The target is a DUF4258 domain-containing protein from Thermaceae.

Target sequence: MAGGEEPFDFSTSQIHAWEVERIRQAFRQGRYSIEKHAFRRMMERGIRPNEVRDVVMNGAAVSKDLPGNPRDRRPGINFERTLEDDRRVRVKVSWREGYFVVTTHEVSG

Starting binder: QEEEELEELSEEERERLLRLLEKQFRDFLEDAKELRKSGKSGKMKRKKFRWFLRFMAEELEARMRRRR

Predicted structure:
Amino acid sequence: MAGGEEPFDFSTSQIHAWEVERIRQAFRQGRYSIEKHAFRRMMERGIRPNEVRDVVMNGAAVSKDLPGNPRDRRPGINFERTLEDDRRVRVKVSWREGYFVVTTHEVSG
Amino acid sequence: QEEEELEELSEEERERLLRLLEKQFRDFLEDAKELRKSGKSGKMKRKKFRWFLRFMAEELEARMRRRR
């Protein structure tokens, strides 16, 4: 409460509209970063930053990853969108020490 | 042109942008270092470098424009 504003409600897997809006407002303002793992995956797969932004801003919020996953300790909200070239791209947005980070993305067909 | 666009950003926004650019450049260099250790990388290095230049251009353009 004192200065720490959690942007996610991890008491439920339900995605709240206010969580999505906080993420999108942060993206409009450039208040996010791309984590090293996500950067490397983007480079390997040829995913451009504008495509990541498109997924977050115009895609669907499809799932929330809660704390406690033994293999993936990055809770956050996953966004997904089928791009114009039919690639289905999934982007996870997490919170790290005061700002949003892109931590995972997927391409599926 | 870069100086003109930076003049549009607040001091805090400019500092954040510079930190992001530095971080992304470091991440790229770390990947390039790992690729060099693998040994067979001439075409891959050029392809990744070209992608990285586009990455940086898109990040700069997106973060320097008014966000809507």
């Amino acid at each position: 409460m004192a200065g720490g504003e959690e942007p996610f409600d991890f008491s439920t897997s339900q995605i709240h509209a206010w969580e999505v809006e906080r993420i999108r407002q942060a993206f409009r303002q450039g208040r996010y970063s791309i984590e090293k793992h996500a950067f490397r995956r983007m480079m390997e797969r040829g995913i451009r930053p504008n495509e990541v932004r498109d997924v977050v801003m115009n895609g669907a919020a499809v799932s929330k990853d809660l704390p406690g996953n033994p293999r993936d300790r990055r809770p956050g909200i996953n966004f997904e969108r089928t791009l114009e070239d039919d690639r289905r791209v999934r982007v996870k947005v997490s919170w790290r020490e005061g700002y949003f980070v892109v931590t995972t993305h997927e391409v599926s067909g | 042109q870069e100086e003109e666009e930076l003049e549009e950003l607040s001091e805090e926004e400019r500092e954040r942008l510079l930190r992001l650019l530095e971080k992304q450049f470091r991440d790229f260099l770390e990947d390039a270092k790992e690729l060099r250790k693998s040994g067979k990388s001439g075409k891959m290095k050029r392809k990744k470098f070209r992608w990285f230049l586009r990455f940086m251009a898109e990040e700069l353009e997106a973060r320097m424009r008014r966000r809507r």

All structures and effects here are computed by comparing predicted interfaces, not measured.

## Round 1

How do the binder mutations Lys23 to Arg and Ala62 to Leu affect predicted binding?

Negatively, and severely. In the parent sequence, helix 1's Lys23 hydrogen-bonds to the backbone of target Ile34, and helix 2's Ala62 touches target Arg53. The variant cannot be placed reliably, leaving the cause unclear.

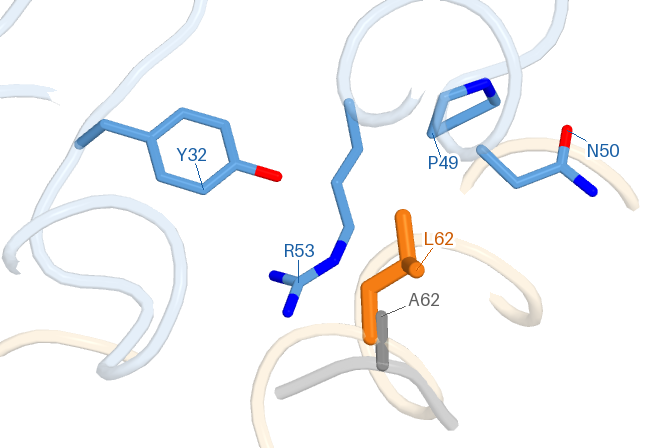
Ala62 to Leu near target Tyr32, Pro49, Asn50 and Arg53, with old side chain gray, new orange and target residues blue. Only one of the repeated predictions is pictured each time, with dashes for its possible hydrogen bonds; a bond that most other predictions lack is treated as absent in the text.

## Round 2

With Asp31 to Tyr and Glu34 to Asp, is binding predicted to be tighter or looser?

Tighter, so both carry forward. On helix 1, Tyr31 gives up a salt bridge to target Arg40 and lies against that residue and Met43. Asp34 takes over the bridge, where Glu34 had no steady contact. The pair plausibly adds buried surface while preserving charge pairing.

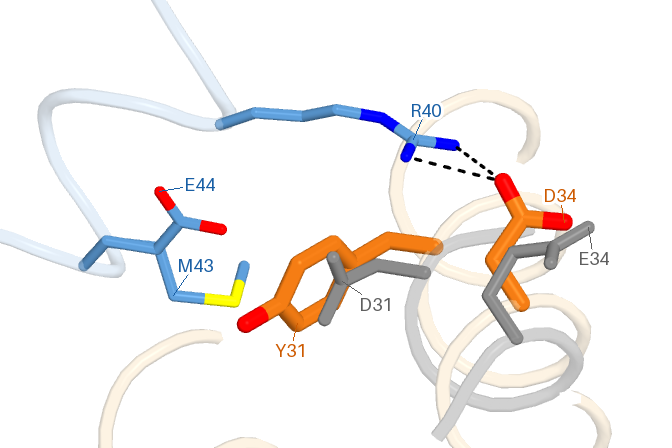
Asp31 to Tyr and Glu34 to Asp, with target Arg40, Met43 and Glu44.

## Round 3

Keep, cut or indifferent: Asp27 to Tyr with Ala62 to Phe?

Cut; predicted binding worsens. Helix 1's Tyr27 retains target Lys36 and Phe39, while Phe62 adds target Gly30 and Tyr32. However, binder Lys23 and Glu58 each lose a backbone hydrogen bond, which may outweigh the added packing.

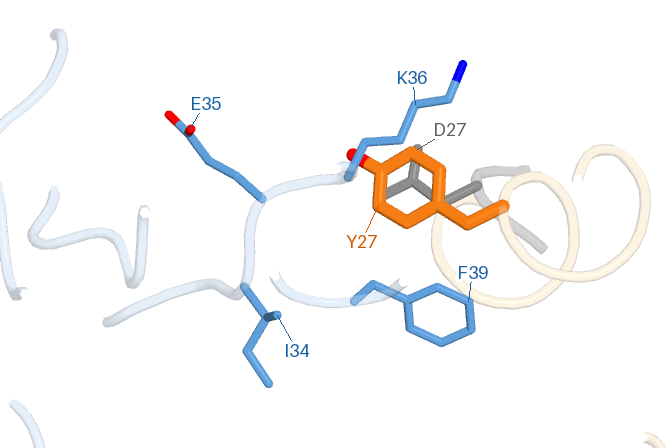
Asp27 to Tyr, with target Ile34, Glu35, Lys36 and Phe39.

## Round 4

What is the predicted effect of Phe52 to Met with Glu58 to Asn?

Strongly negative. On the parent's helix 2, Phe52 meets target Phe39, while Glu58 forms a salt bridge with target Arg48 and hydrogen bonds with Asn50. No dependable complex emerges; losing either the ring or the charge could be responsible.

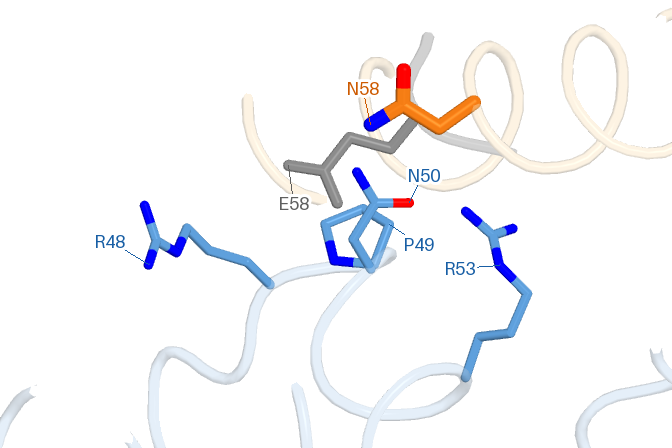
Glu58 to Asn, with target Arg48, Pro49, Asn50 and Arg53.

## Round 5

Should Glu30 to Ile with Glu58 to His bind more tightly or more loosely than the parent sequence?

Far more loosely, by prediction. The variant's position is uncertain, but it removes two acids that pair with target bases: helix 1's Glu30 with Lys36, and Glu58 with Arg48.

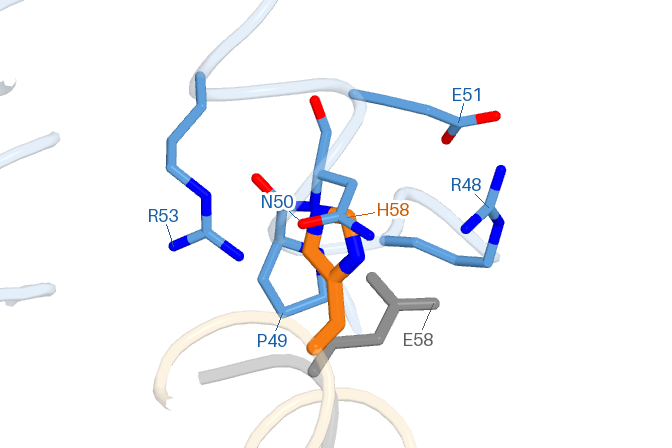
Glu58 to His, overlaid on the earlier design's pose, with target Arg48, Pro49, Asn50, Glu51 and Arg53.

## Round 6

What is the call on Trp51 to Phe, Ala57 to His and Ala62 to Phe?

Keep all three helix 2 mutations; predicted binding improves. Trp51 touched target Met42 and Met43, whereas the smaller Phe51 meets Met43 and the Gly46, Ile47 and Arg48 loop. Phe62 adds target Gly30 alongside Arg53, and position 57 still has no steady contact. A better fit to the loop may help, though no mutation is isolated.

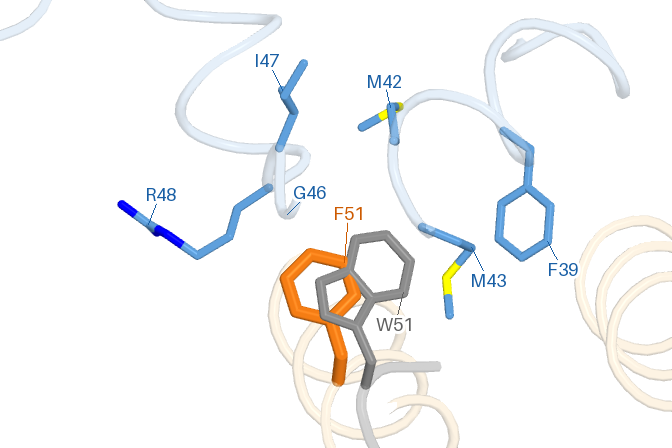
Trp51 to Phe, with target Phe39, Met42, Met43, Gly46, Ile47 and Arg48.

## Round 7

How do Phe28 to Tyr, Tyr31 to Met and Glu58 to Trp affect predicted binding?

Very negatively. No trustworthy arrangement is found. Helix 1's Phe28 normally rests on target Phe39 and Met43, a greasy patch that may not welcome a hydroxyl. The variant also loses Tyr31's ring and Glu58's charge.

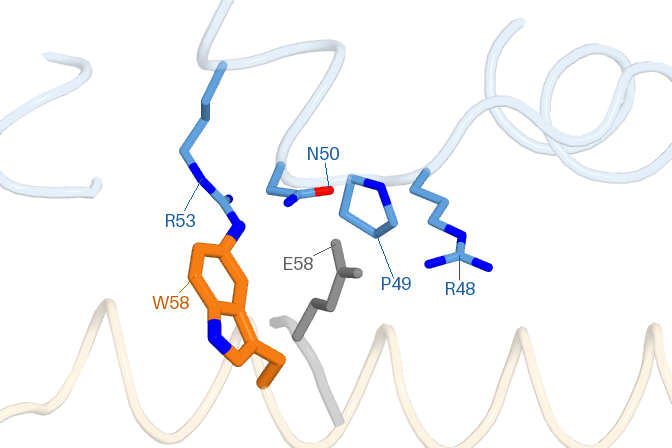
Glu58 to Trp, with target Arg48, Pro49, Asn50 and Arg53.

## Round 8

Do Phe52 to Glu and Phe55 to Thr tighten or loosen predicted binding?

They loosen it greatly. These helix 2 rings together cover target Phe39, Met42, Met43 and Pro49. Charged or small polar replacements probably suit this nonpolar surface poorly, and the variant has no clear placement.

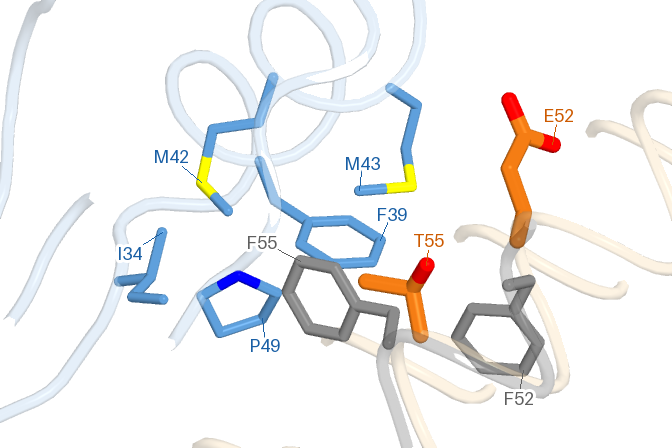
Phe52 to Glu and Phe55 to Thr, with target Ile34, Phe39, Met42, Met43 and Pro49.

## Round 9

Are Asp34 to Trp and Lys48 to Tyr worth keeping?

No; predicted binding falls sharply. Trp34 loses the salt bridge to target Arg40 and finds no lasting partner. On helix 2, Tyr48 leans on target Met43 but lacks lysine's hydrogen bond to its backbone. Packing gained elsewhere apparently cannot compensate.

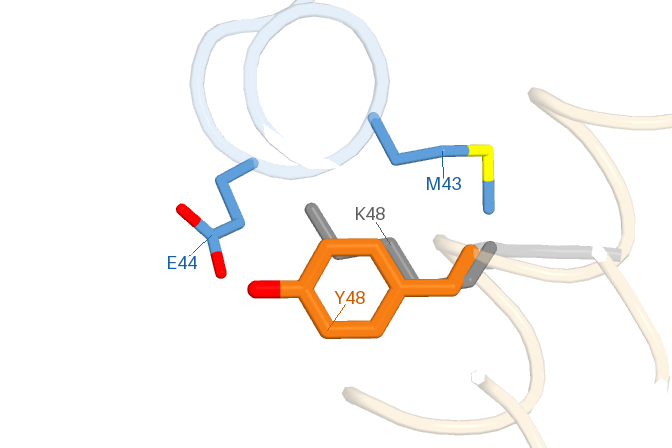
Lys48 to Tyr, with target Met43 and Glu44.

## Round 10

What do Asp27 to Glu and Phe28 to Leu do to predicted binding?

They harm it badly. Both original residues touch target Phe39, with Asp27 also reaching Lys36 and Phe28 reaching Met43. The changes look conservative, yet docking becomes unreliable, perhaps because this patch needs a particular shape as well as greasiness.

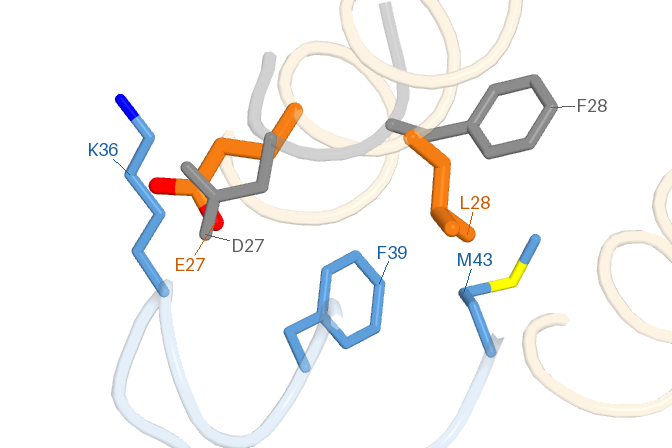
Asp27 to Glu and Phe28 to Leu, with target Lys36, Phe39 and Met43.

## Round 11

Is tighter or looser binding expected from Tyr31 to Trp, Asp34 to Thr and Glu59 to Met?

Looser. Trp31 keeps tyrosine's partners, but Thr34 drops the salt bridge to target Arg40, which binder Glu30 picks up. Helix 2's Met59 trades a bridge to target Arg53 for contact with target Ile34, possibly a poor exchange.

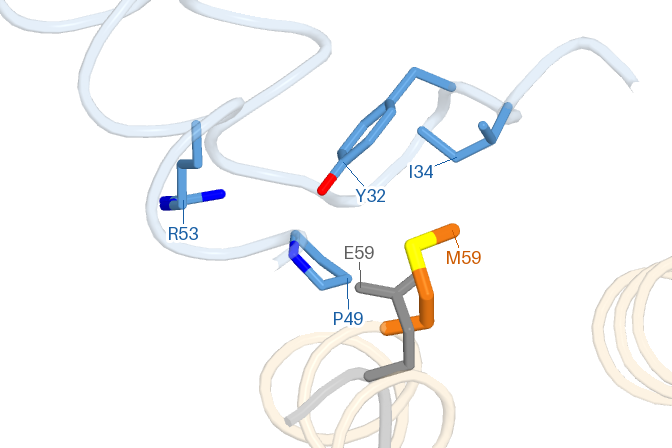
Glu59 to Met, with target Tyr32, Ile34, Pro49 and Arg53.

## Round 12

Keep, cut or indifferent: Leu18 to Arg, Arg54 to Asn and Arg68 to Gln?

Indifferent; predicted binding is flat, so the parent sequence stays. Position 18 on helix 1 has no steady contact either way, and the tail's Arg68 only grazed target Arg28 and Gln29. Helix 2's Asn54 sheds both repulsion and packing with target Arg48, which may cancel.

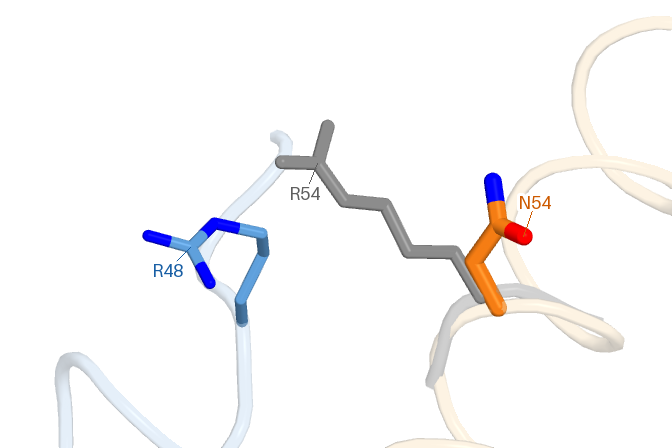
Arg54 to Asn, with target Arg48.

## Round 13

What is the predicted effect of Gln24 to Leu, Asp27 to Tyr and Ala32 to Met?

Positive, and all three helix 1 mutations carry forward. Leu24 settles against target Phe39, which glutamine only brushed. Tyr27 adds target Glu35 to Lys36 and Phe39, while position 32 stays out of steady contact. Binder Lys23 also gains a hydrogen bond to target Ser33. Fuller coverage of Phe39 may explain the gain, but Tyr27 was part of round 3's loss, so context seems to matter.

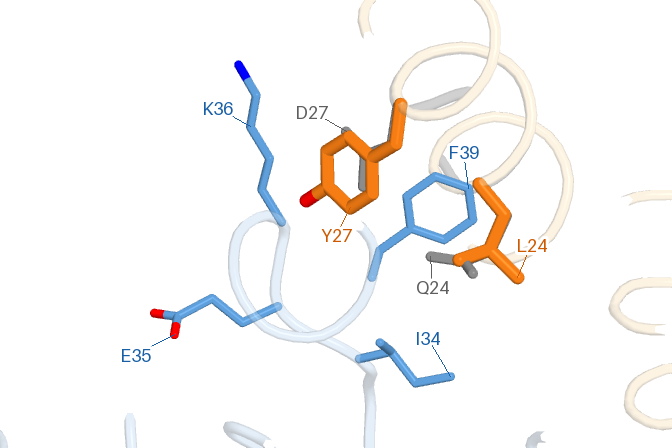
Gln24 to Leu and Asp27 to Tyr, with target Ile34, Glu35, Lys36 and Phe39.

## Round 14

Will Phe51 to Tyr, Glu58 to Ser and Arg63 to Thr bind more tightly or more loosely?

Much more loosely, according to the prediction. Tyr51 loses target Ile47 and Arg48. Short Ser58 hydrogen-bonds to target Arg53 but no longer reaches Arg48 or Asn50. At helix 2's end, Thr63 loses arginine's bonds to the backbone of target Gly30 and Tyr32.

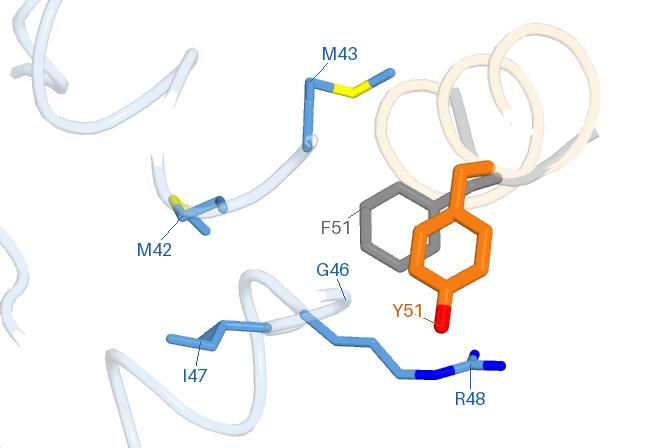
Phe51 to Tyr, with target Met42, Met43, Gly46, Ile47 and Arg48.

## Round 15

What is the verdict on Arg16 to Glu, Tyr27 to Gln and Glu58 to Gln?

Cut; predicted binding declines. Helix 1's previously unengaged position 16 only skims target Tyr99. Gln27 exchanges contact with target Glu35 for a bond to the target's Ile34 backbone. Gln58 preserves glutamate's packing but loses the Arg48 salt bridge and the bond to Asn50's side chain, suggesting that shape alone is insufficient.

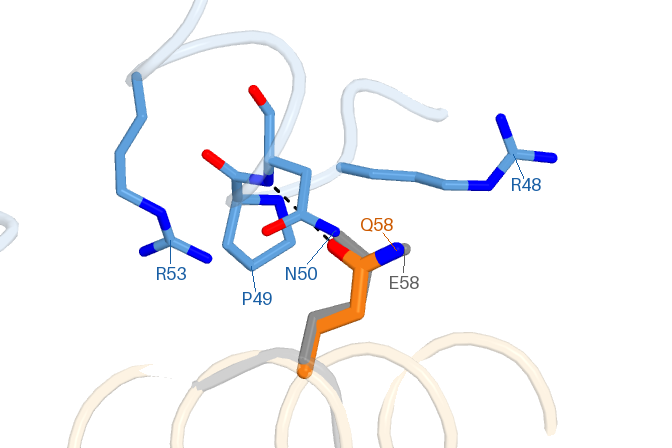
Glu58 to Gln, with target Arg48, Pro49, Asn50 and Arg53.

## Round 16

How does predicted binding respond to Phe52 to Glu, Glu58 to Gln and Phe62 to Tyr?

Very poorly, with no convincing bound structure. Phe62, beside target Gly30 and Arg53, gains a hydroxyl, and Phe52's ring against target Phe39 and Met43 becomes an acid. Since Gln58 still docked in round 15, placing charge on that nonpolar patch is a likely contributor.

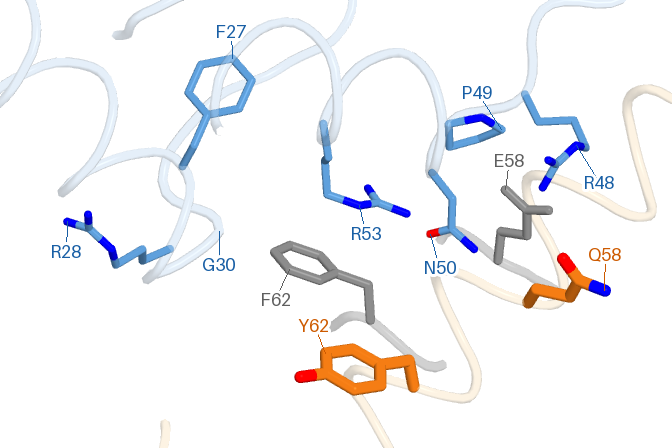
Glu58 to Gln and Phe62 to Tyr, overlaid on the earlier design's pose, with target Phe27, Arg28, Gly30, Arg48, Pro49, Asn50 and Arg53.

## Round 17

Do Arg63 to Leu and Arg66 to Gln make predicted binding tighter or looser?

Neither, and the parent sequence stands. Leu63 gives up the backbone bonds to target Gly30 and Tyr32, while the tail's Gln66 newly touches target Gln29. Those bonds appear dispensable, or the new contact offsets them.

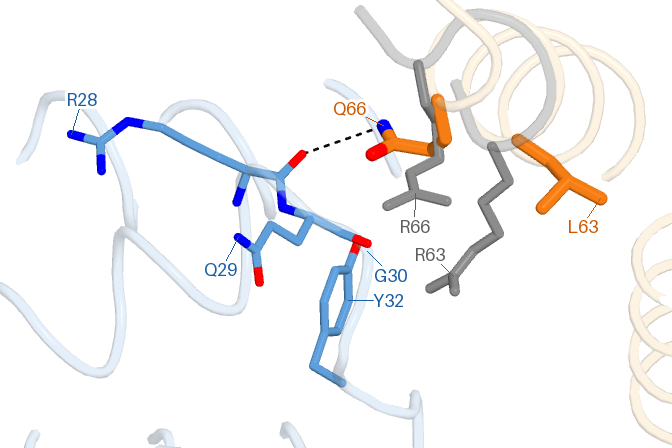
Arg63 to Leu and Arg66 to Gln, with target Arg28, Gln29, Gly30 and Tyr32.

## Round 18

Keep or cut Glu30 to His, Asp34 to Thr and Arg66 to Ile?

Indifferent; predicted binding holds level, so none is adopted. His30 and Thr34 replace salt bridges to target Lys36 and Arg40 with packing and a glancing touch, respectively, while Ile66 reaches target Gln29. Neither bridge seems essential, suggesting that other changes contributed to the losses in rounds 5, 9 and 11.

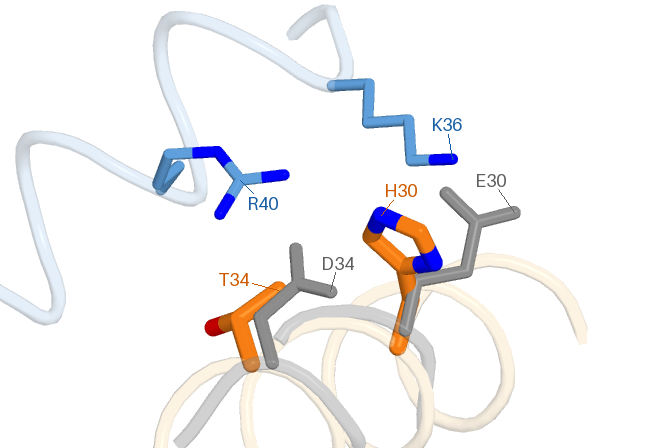
Glu30 to His and Asp34 to Thr, with target Lys36 and Arg40.

## Round 19

What is the predicted effect of Leu24 to Val, Tyr27 to Phe and Glu58 to Met?

Heavily negative, and the complex cannot be modelled with confidence. The first two trim side chains lying against target Phe39. Methionine can reproduce neither Glu58's salt bridge to target Arg48 nor its side-chain hydrogen bonding with Asn50.

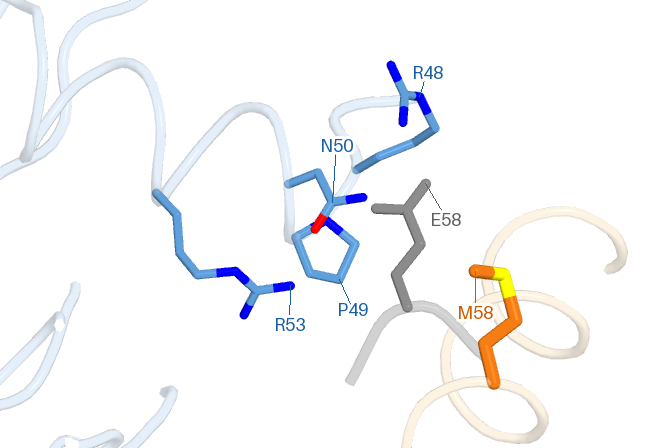
Glu58 to Met, overlaid on the earlier design's pose, with target Arg48, Pro49, Asn50 and Arg53.

## What the target wants

The best design combines the mutations of rounds 2, 6 and 13, and is predicted to bind far better than the starting binder.

Final binder: QEEEELEELSEEERERLLRLLEKLFRYFLEYMKDLRKSGKSGKMKRKKFRFFLRFMHEELEFRMRRRR

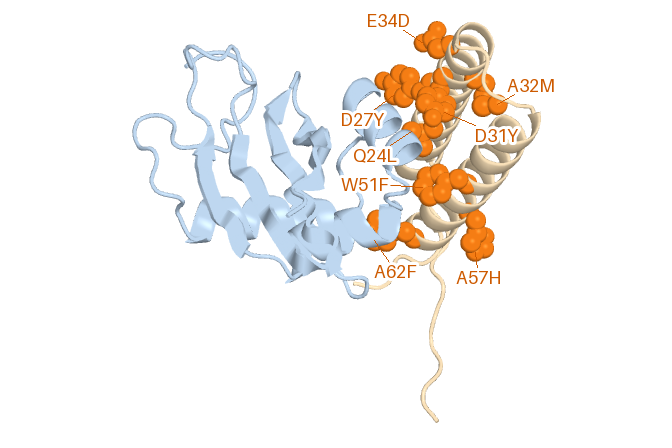
The whole final complex, with target pale blue, binder pale orange and side chains that differ from the start as orange spheres.

The predictions favor nonpolar and aromatic cover over target Phe39, Met42 and Met43, supplied by binder Leu24, Tyr27, Phe28, Tyr31, Phe52 and Phe55. Binder Phe51 extends that cover to the target loop around Gly46, and Phe62 lies against target Gly30 and Arg53.

They also favor glutamate at binder position 58, facing target Arg48 and Asn50. Every variant replacing it fares worse, although each carries other mutations too. Binder Lys23, Lys48 and Glu59 provide polar contacts that look worth preserving, on thinner evidence. The salt bridges from binder positions 30 and 34, and the contacts of Arg54, Arg63 and the tail, seem more negotiable.

The changes to avoid, on these predictions, are removing Glu58's charge, making the core rings polar, and assuming that a similar side chain can replace Phe28 or Phe52.